Antibody mutations against a phage tail assembly chaperone-like domain

The surface this antibody covers is mostly helical, with charged and polar side chains interspersed among small hydrophobic patches, and it extends onto a loop near the C-terminus. It belongs to a phage tail assembly chaperone-like domain-containing protein from Alteromonadales.

Target sequence: MESQVSDFENQMPAEQLLAESKWATVKAIRDAHLKATDWVVVKHQEVGEALPEEFVAYRQALRDIPQTFDNPDEVVWPQKPAI

Starting antibody Fv: VH: EVQLVESGGGLVQPGGSLRLSCAASGFSLSRFYMNWVRQAPGKGLEWVGEIESEDDGGTTHYAESVKGRFTISRDDSKNSLYLQMNSLKTEDTAVYYCAREKAIIVGPYATIKTLDPWGQGTTVTVSS VL: DIVMTQTPLSLSVTPGQPASISCKSSQSLVYVDGYNRLNWVLQKPGQSPQRLIYEASTRFSGVPDRFSGSGSGTDFTLKISRVEAEDVGVYYCMQMKSLPTFGQGTKLEIK

Computed backbone of the complex, before any changes:
Amino acid sequence: MESQVSDFENQMPAEQLLAESKWATVKAIRDAHLKATDWVVVKHQEVGEALPEEFVAYRQALRDIPQTFDNPDEVVWPQKPAI
Amino acid sequence: EVQLVESGGGLVQPGGSLRLSCAASGFSLSRFYMNWVRQAPGKGLEWVGEIESEDDGGTTHYAESVKGRFTISRDDSKNSLYLQMNSLKTEDTAVYYCAREKAIIVGPYATIKTLDPWGQGTTVTVSS
Amino acid sequence: DIVMTQTPLSLSVTPGQPASISCKSSQSLVYVDGYNRLNWVLQKPGQSPQRLIYEASTRFSGVPDRFSGSGSGTDFTLKISRVEAEDVGVYYCMQMKSLPTFGQGTKLEIK
């Protein structure tokens, strides 16, 4: 127990821990943006229609945020398409 | 320097099992979706599967040729990706690469995907 | 699955001459946004694959400008204006509109 905890903490510099905290905040905001457009997905599913491609691209760009930017302070949020 | 290093390849008999590892350095694996791609001797590249980040649910997707036999997992605390291969067949003989899935902004609400970097590969030979 | 078909499967080119590789997809790789989810990848002899081009036509940093990509939707082309010895290897198109799939590869050799 103590050796595993010690090894874990020795392998994670303070700079990395701060970045992980900032990324958690970015992901929470990203998830809120996804949730805000879930209704568009449900609406189209209910009428048997495909999700408009702008929303497919927008929601994909949101999911891609952690893989797009190296620095969480430099995140640029995609623009939501007109409904 | 962003780098991926695969290990764990070897010679195994049909029906056997093998576990591959991919160690990441120079970046935190936790943010990224990760992929396995293989190349049979003298053949082209074949996508094997993908694992999403844990925060996005850790969902895995597989090529039909390996579904049910291969399992991708990740251990973000060790910055490592794994491929468990069971019920191996001779057609699974290949060099196995891990690759990081990265996104690039191309428009105001659009990204595209790429694989960068790729590891050096590890060789799996399935033969009796 | 989106099937990627490359032609030719092999090229033998005199140094300094151009080369052209075609890649066709079974489905459109673009949304209404106009951005093609098509990558080109090079595997040099004895090496792992390396990135060349994304979004059908945009070179990655460090890729020489003799490499150019074009096309949209389902039809794509990679051109090398003047082939050099270090350009030998196998070229793959790869789509990432959905789960990745590769073309069969085009082996480029110097004659």
């Amino acid at each position: 127990m103590e050796s595993q905890v010690s090894d874990f903490e020795n392998q994670m510099p303070a700079e990395q821990l701060l970045a992980e905290s900032k990324w958690a905040t970015v992901k929470a905001i990203r998830d809120a943006h996804l949730k805000a457009t879930d209704w568009v997905v449900v609406k189209h599913q209910e009428v048997g229609e495909a999700l408009p491609e702008e929303f497919v691209a927008y929601r994909q760009a949101l999911r891609d945020i952690p893989q797009t930017f190296d620095n969480p302070d430099e995140v640029v949020w995609p623009q939501k398409p007109a409904i | 320097e962003v780098q991926l290093v695969e290990s764990g390849g070897g010679l195994v008999q049909p029906g056997g099992s093998l576990r591959l590892s991919c160690a990441a350095s120079g970046f935190s694996l936790s943010r990224f979706y990760m992929n396995w791609v293989r190349q049979a001797p003298g053949k082209g590249l074949e996508w094997v599967g993908e694992i999403e980040s844990e925060d996005d649910g850790g969902t895995t997707h597989y090529a039909e040729s390996v579904k049910g036999r291969f399992t991708i997992s990740r251990d973000d605390s060790k910055n490592s990706l794994y491929l468990q291969m069971n019920s191996l067949k001779t057609e699974d003989t290949a060099v196995y690469y891990c690759a990081r899935e990265k996104a690039i902004i191309v428009g105001p609400y659009a990204t595209i995907k790429t694989l960068d970097p790729w590891g050096q590969g590890t060789t799996v030979t399935v033969s009796s | 699955d989106i099937v990627m078909t490359q032609t030719p499967l092999s090229l033998s080119v005199t140094p300094g001459q151009p080369a052209s590789i075609s890649c066709k997809s079974s489905q459109s790789l673009v949304y209404v946004d106009g951005y093609n989810r098509l990558n080109w990848v090079l595997q040099k002899p004895g090496q792992s694959p390396q990135r060349l081009i994304y979004e059908a036509s945009t070179r990655f940093s460090g890729v020489p400008d003799r490499f150019s990509g074009s096309g949209s939707g389902t039809d794509f082309t990679l051109k090398i204006s003047r082939v050099e010895a270090e350009d030998v290897g196998v070229y793959y198109c790869m789509q990432m509109k959905s789960l990745p799939t590769f073309g069969q590869g085009t082996k480029l050799e110097i004659k």

All structures here are computer models, and the effects on binding are predicted from them rather than measured. Numbering runs sequentially along each chain, without an antibody scheme. Antibody residues are marked heavy or light, and all others are the target's.

At the start, heavy Phe32, Tyr33 and Ala103 gather around the target's Gln67, while heavy Arg31 lies against Trp23 and Pro66. Heavy Asp55 and Asp56 pair with the target's Lys27 and Arg30. CDR-H3 engages Asp64 and reaches out to Gln79, and CDR-L1 touches Glu53 and Val56. Each variant is made from, and compared with, the best design so far, called the reference.

Heavy P108A with light V32Y leaves predicted affinity about the same. The alanine gives up the proline's packing and backbone hydrogen bond with Gln79, and neighbouring heavy Tyr109 comes away from Glu54 and Tyr58. Light Tyr32 rests on Glu53 as the valine did. These CDR-H3 contacts seem to contribute little in their starting form.

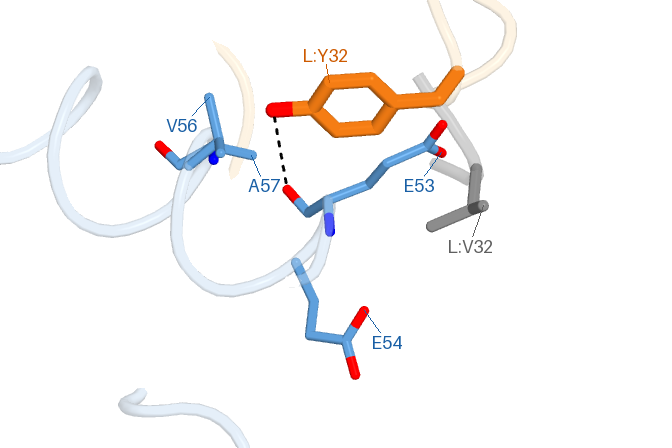
Light V32Y near target Glu53, Glu54 and Val56, with the old side chain in gray, the new one in orange and target residues in blue. Only one of the repeated predictions is pictured each time, with dashes for its possible hydrogen bonds; a bond that most other predictions lack is treated as absent in the text.

Combining heavy Y33R, E101D and K113T with light R37K makes no clear difference in silico. Heavy position 33 stops packing against Gln67 but keeps its hydrogen bond, which comes from the backbone. Heavy Thr113 loses the salt bridge to Asp64, while heavy Lys102 gains a bond to the Gln67 backbone, so losses and gains may cancel.

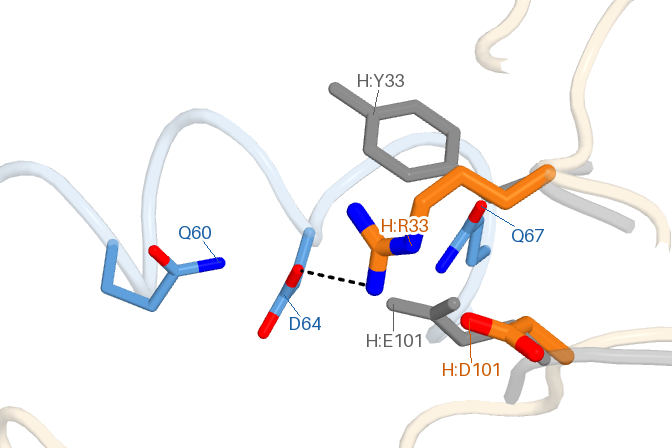
Heavy Y33R and E101D with target Gln60, Asp64 and Gln67.

With heavy R31Y and Y109L, predicted affinity falls. The variant cannot be placed reliably on the target, so its contacts offer no explanation. In the reference, heavy Arg31 both packs and donates hydrogen bonds to the backbone of Pro66 and Phe69. Tyrosine would struggle to copy that, although the leucine may share the blame.

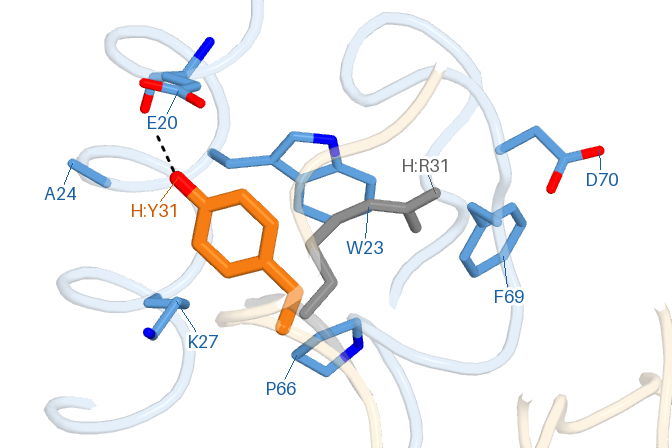
Heavy R31Y among target Trp23, Pro66, Phe69 and Asp70.

The variant carrying heavy Y33L and K113N plus light Y31N and R37F is level with the reference in silico. Heavy Leu33 preserves the backbone bond to Gln67, but the Asp64 salt bridge goes, as does the contact of light Tyr31 with Val56. Light position 37 makes no stable contact either way. Neither tyrosine ring nor the lysine appears indispensable.

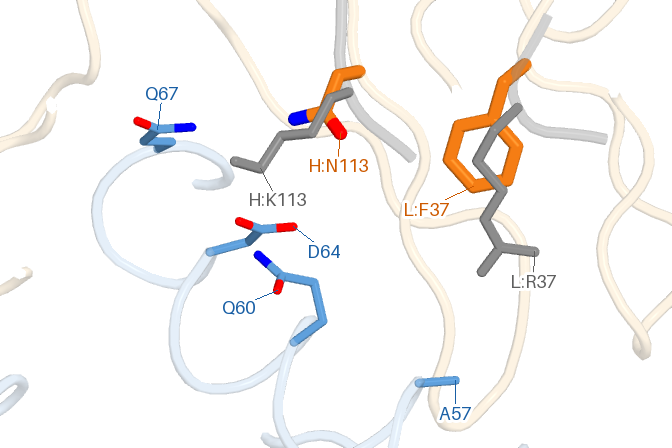
Heavy K113N and light R37F with target Gln60, Asp64 and Gln67.

On its own, heavy S30D leaves predicted affinity essentially unchanged. The CDR-H1 serine only grazes Lys27, whereas the aspartate forms a salt bridge with it. An exposed ion pair often barely repays the cost of displacing water, which may be the case here.

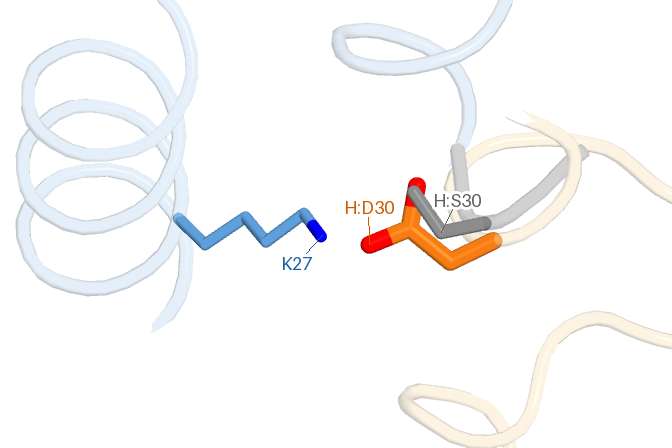
Heavy S30D beside target Lys27.

Pairing heavy F32V with D56R also has little effect on predicted affinity. The valine still leans on Gln67. In CDR-H2, heavy Arg56 packs against Arg63 but brings a like charge near Arg30, and heavy Asp55 switches its salt bridge from Lys27 to Arg30. That switch and a new pairing of heavy Arg100 with Asp70 may offset the repulsion.

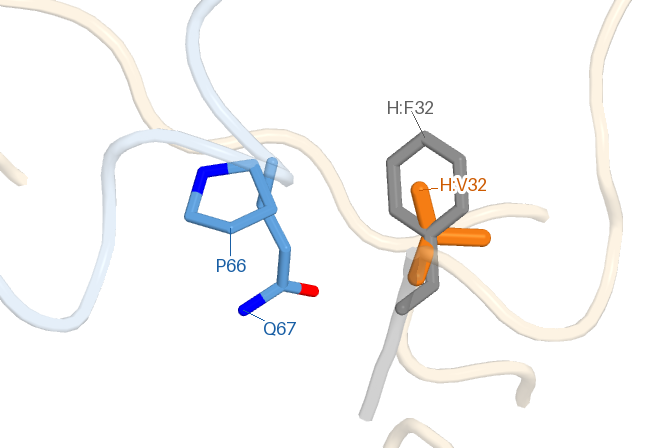
Heavy F32V beside target Pro66 and Gln67.

Heavy R31L, Y33M, E101H and A103L together underperform in silico. No dependable binding arrangement emerges, so the loss cannot be traced to a contact. All four positions ordinarily sit around Pro66 and Gln67, where heavy Ala103 comes close enough to bond backbone to backbone.

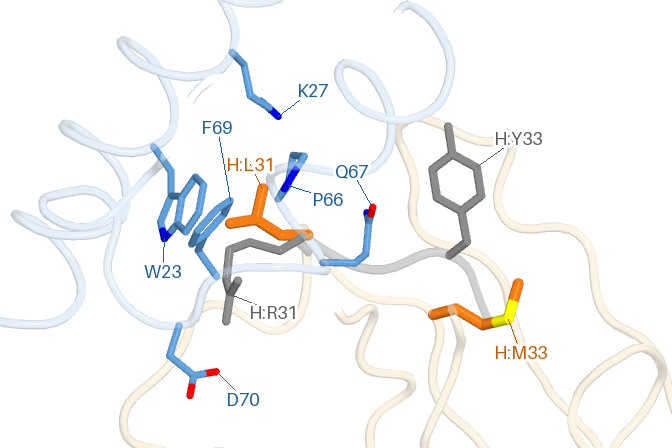
Heavy R31L and Y33M with target Trp23, Pro66, Gln67 and Phe69.

When heavy D56Y is combined with K113R, predicted affinity rises. Heavy Tyr56 replaces a salt bridge with hydrogen bonds to Arg30 and the Arg63 backbone, and it packs against Arg63. Heavy Asp55 takes over the pairing with Arg30, while heavy Arg113 keeps the bridge to Asp64. The gain plausibly comes from adding an aromatic surface while both target charges stay paired, though neither mutation is tested alone. This variant becomes the reference.

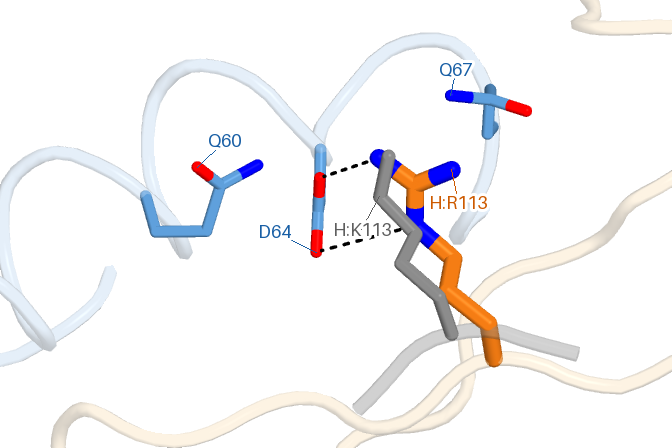
Heavy K113R with target Gln60, Asp64 and Gln67.

The single mutation heavy F32S underperforms the new reference in silico. Serine hardly reaches Gln67, against which the phenylalanine packed. Its neighbours change too: heavy Arg31 finds other partners, including Glu20, but loses its bonds to Pro66 and Phe69, and heavy Tyr33 loses its backbone bond to Gln67. Some bulk at heavy position 32 seems to keep CDR-H1 in register.

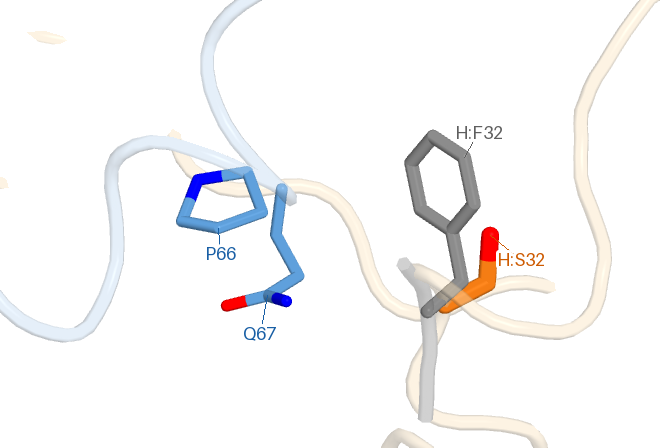
Heavy F32S beside target Pro66 and Gln67.

Heavy R31L and A103T come together, and predicted affinity falls. The threonine retains the alanine's contacts and adds hydrogen bonds to Thr68. The leucine keeps only the packing on Pro66, leaving Trp23 and lacking any side-chain donor for the target backbone. Losing the arginine is the likelier cause, but the pair does not separate the two effects.

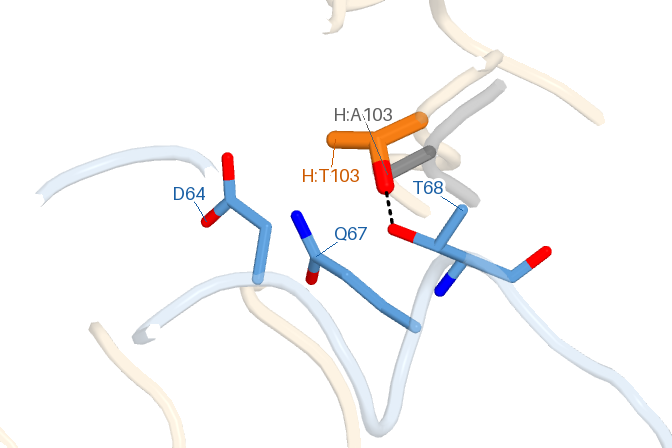
Heavy A103T with target Asp64, Gln67 and Thr68.

Heavy Y109R, made alone, outperforms the reference in silico. The tyrosine lay against Glu54 and Tyr58. The arginine stays with Tyr58, extends over Ala57, Gln79 and Pro81, and donates a hydrogen bond to the Gln79 backbone. No salt bridge appears, so the benefit probably comes from a long, flexible side chain that packs along its length and bonds at its tip. The mutation is carried forward.

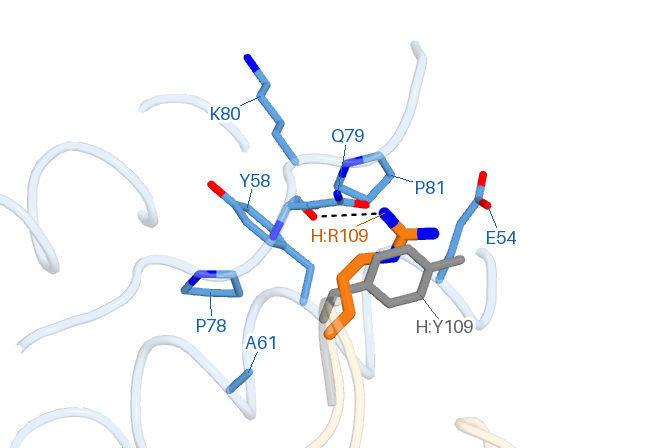
Heavy Y109R among target Glu54, Tyr58, Gln79 and Pro81.

With heavy F32Y, E101I and P108Y plus light V32Y, predicted affinity falls sharply. Heavy Tyr32 and Ile101 both pack against Gln67, but heavy Tyr108 loses the backbone bond to Gln79 and heavy Arg109 leaves Tyr58. Light Tyr32 trades Glu53, Val56 and Ala57 for the target's Glu54. The added rings may unseat this end of the interface, though no single mutation can be blamed.

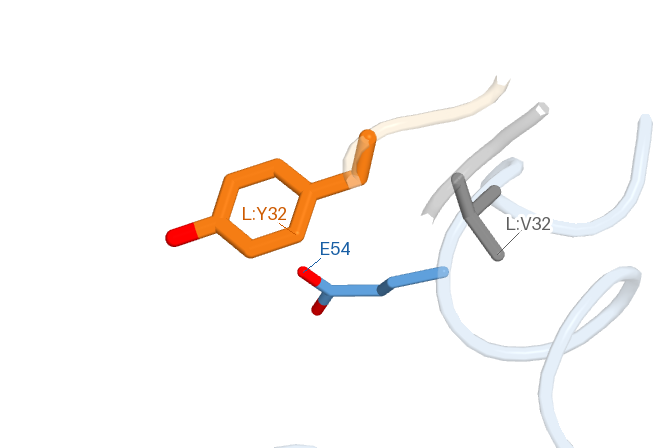
Light V32Y near target Glu54, with the old binder laid onto the new pose.

Heavy P108L with R113Y underperforms in silico. The leucine keeps the backbone bond to Gln79, although heavy Arg109 no longer packs on that residue. Heavy Tyr113 hydrogen-bonds to Gln60 and Asp64 but cannot form a salt bridge. Since earlier variants lost that bridge without a clear penalty, the ring's bulk or the disturbance near Gln79 may matter more than charge.

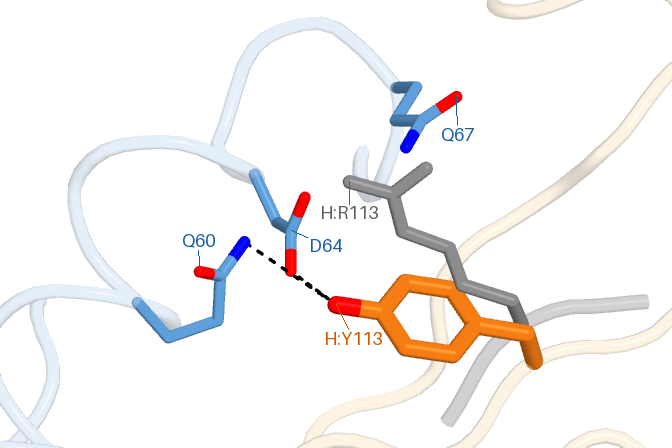
Heavy R113Y with target Gln60, Asp64 and Gln67.

The combination of heavy F32L, K102E and R109Q with light V32T underperforms by a wide margin in silico. Heavy Gln109 holds Gln79 and Pro81 but not Ala57 or Tyr58, and light Thr32 keeps only Glu53. Heavy Glu102 loses the lysine's links to Thr68 and Asp70. Although heavy Leu32 still packs against Gln67, heavy Ala103 loses its backbone bond there. The damage may therefore be spread along CDR-H3.

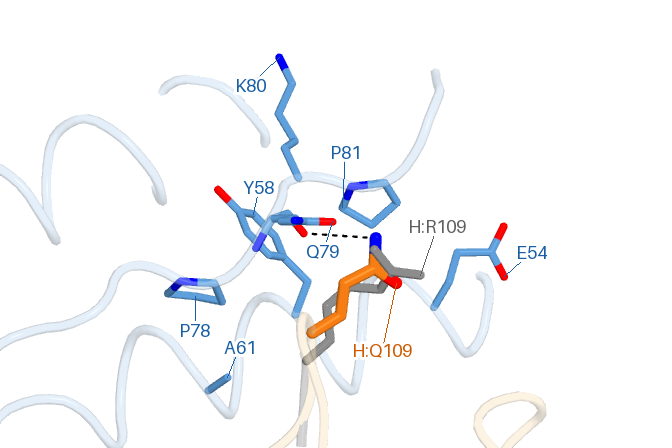
Heavy R109Q among target Tyr58, Gln79 and Pro81.

After heavy F32H and K102Y, predicted affinity holds steady. Histidine supplies another ring against Gln67. The tyrosine gives up the lysine's bonds to Thr68 and Asp70, while CDR-H2 gains contacts with Lys27 and Arg30. Heavy Lys102 thus looks replaceable, at least in this setting.

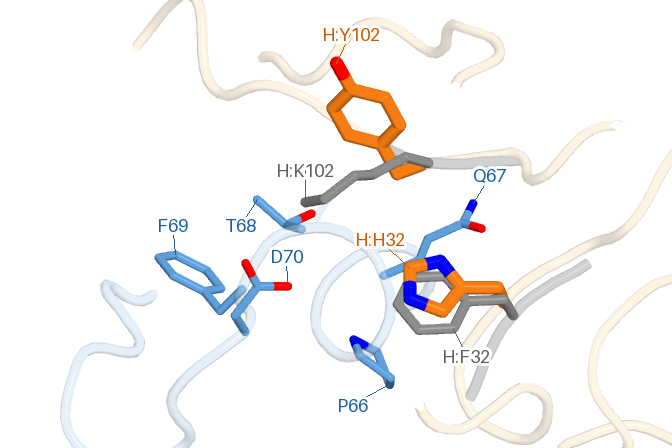
Heavy K102Y and F32H along the target stretch from Pro66 to Asp70.

Heavy F32R paired with T111I brings a steep fall in predicted affinity. The arginine keeps the packing on Gln67 and takes Asp70 as a partner, which heavy Lys102 loses. Isoleucine still touches Ala61 but lacks the hydroxyl that bonded to Asp64, and the backbone bond from heavy Ala103 to Gln67 disappears again. Either mutation could be loosening the centre of the interface.

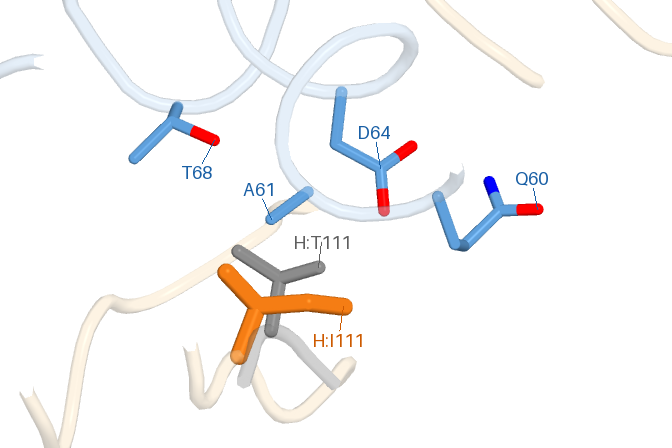
Heavy T111I with target Ala61, Asp64 and Thr68.

With heavy E54K, E101Q and K102L plus light V32A, predicted affinity rises. Heavy Gln101 packs against and hydrogen-bonds to Gln67, which the glutamate only brushed. Heavy Leu102 releases Thr68 and Asp70, and heavy Arg31 picks up the Asp70 salt bridge. Light Ala32 exchanges the valine's packing for a backbone bond to Glu53, while heavy Lys54 makes no lasting contact. A neutral amide, able to donate and accept, may suit Gln67 better, but the credit belongs to the set. All four mutations enter the reference.

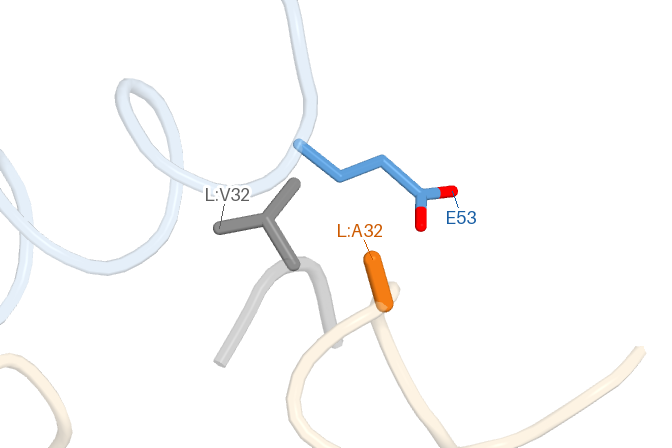
Light V32A near target Glu53, with the old binder laid onto the new pose.

Heavy R113Y with light A32K underperforms badly in silico. The lysine keeps the backbone bond to Glu53 and adds packing. The tyrosine again substitutes hydrogen bonds to Gln60 and Asp64 for the salt bridge, while heavy Gln101 loses its hold on Gln67 and heavy Tyr56 stops packing on Asp31. Both variants containing this tyrosine lose ground, which suggests a poor fit, although each has a second mutation.

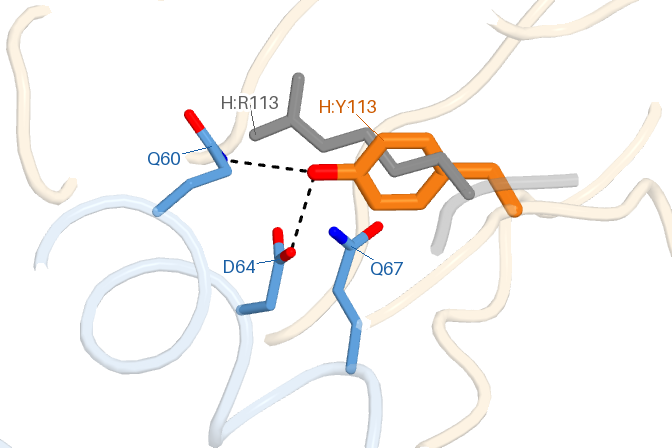
Heavy R113Y beside target Gln60, Asp64 and Gln67.

The best design overall carries heavy E54K, D56Y, E101Q, K102L, Y109R and K113R with light V32A. It far outperforms the starting antibody in silico, and its interface is modelled with confidence.

Final sequence: VH: EVQLVESGGGLVQPGGSLRLSCAASGFSLSRFYMNWVRQAPGKGLEWVGEIESKDYGGTTHYAESVKGRFTISRDDSKNSLYLQMNSLKTEDTAVYYCARQLAIIVGPRATIRTLDPWGQGTTVTVSS VL: DIVMTQTPLSLSVTPGQPASISCKSSQSLVYADGYNRLNWVLQKPGQSPQRLIYEASTRFSGVPDRFSGSGSGTDFTLKISRVEAEDVGVYYCMQMKSLPTFGQGTKLEIK

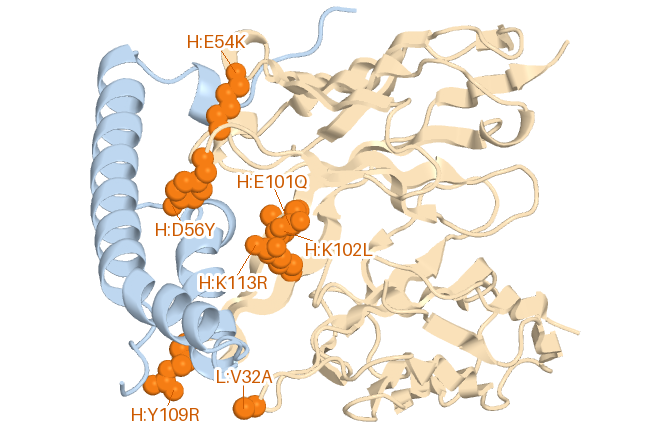
The whole final complex, with the target in pale blue, the binder in pale orange and side chains that differ from the start as orange spheres.

The predictions favor a binder centred on the target's Gln67. That means enough bulk to pack at heavy position 32, as phenylalanine provides, an amide at heavy 101, and backbone hydrogen bonds from heavy 33 and a small heavy 103. Beside them, heavy Arg31 covers Trp23 and Pro66 and pairs with Asp70, heavy Ile105 rests on Thr68 and Phe69, and heavy Thr111 and Arg113 offer Asp64 a hydroxyl and a positive charge.

On one flank, the basic patch of Lys27, Arg30 and Arg63 is best met in the models by an acid at heavy 55 and a tyrosine at heavy 56. On the other, heavy Pro108 bonds to the Gln79 backbone and heavy Arg109 spans Tyr58 to Pro81, that arginine being the only gain traced to a single mutation. The light chain plays a smaller part, and alanine suffices at light 32.

The predictions argue most directly against serine at heavy 32. On the evidence of combined mutations, they also discourage replacing heavy Arg31 or Thr111, putting large side chains at heavy 108 or tyrosine at heavy 113, and breaking the backbone bonds to Gln67, even in exchange for a new salt bridge.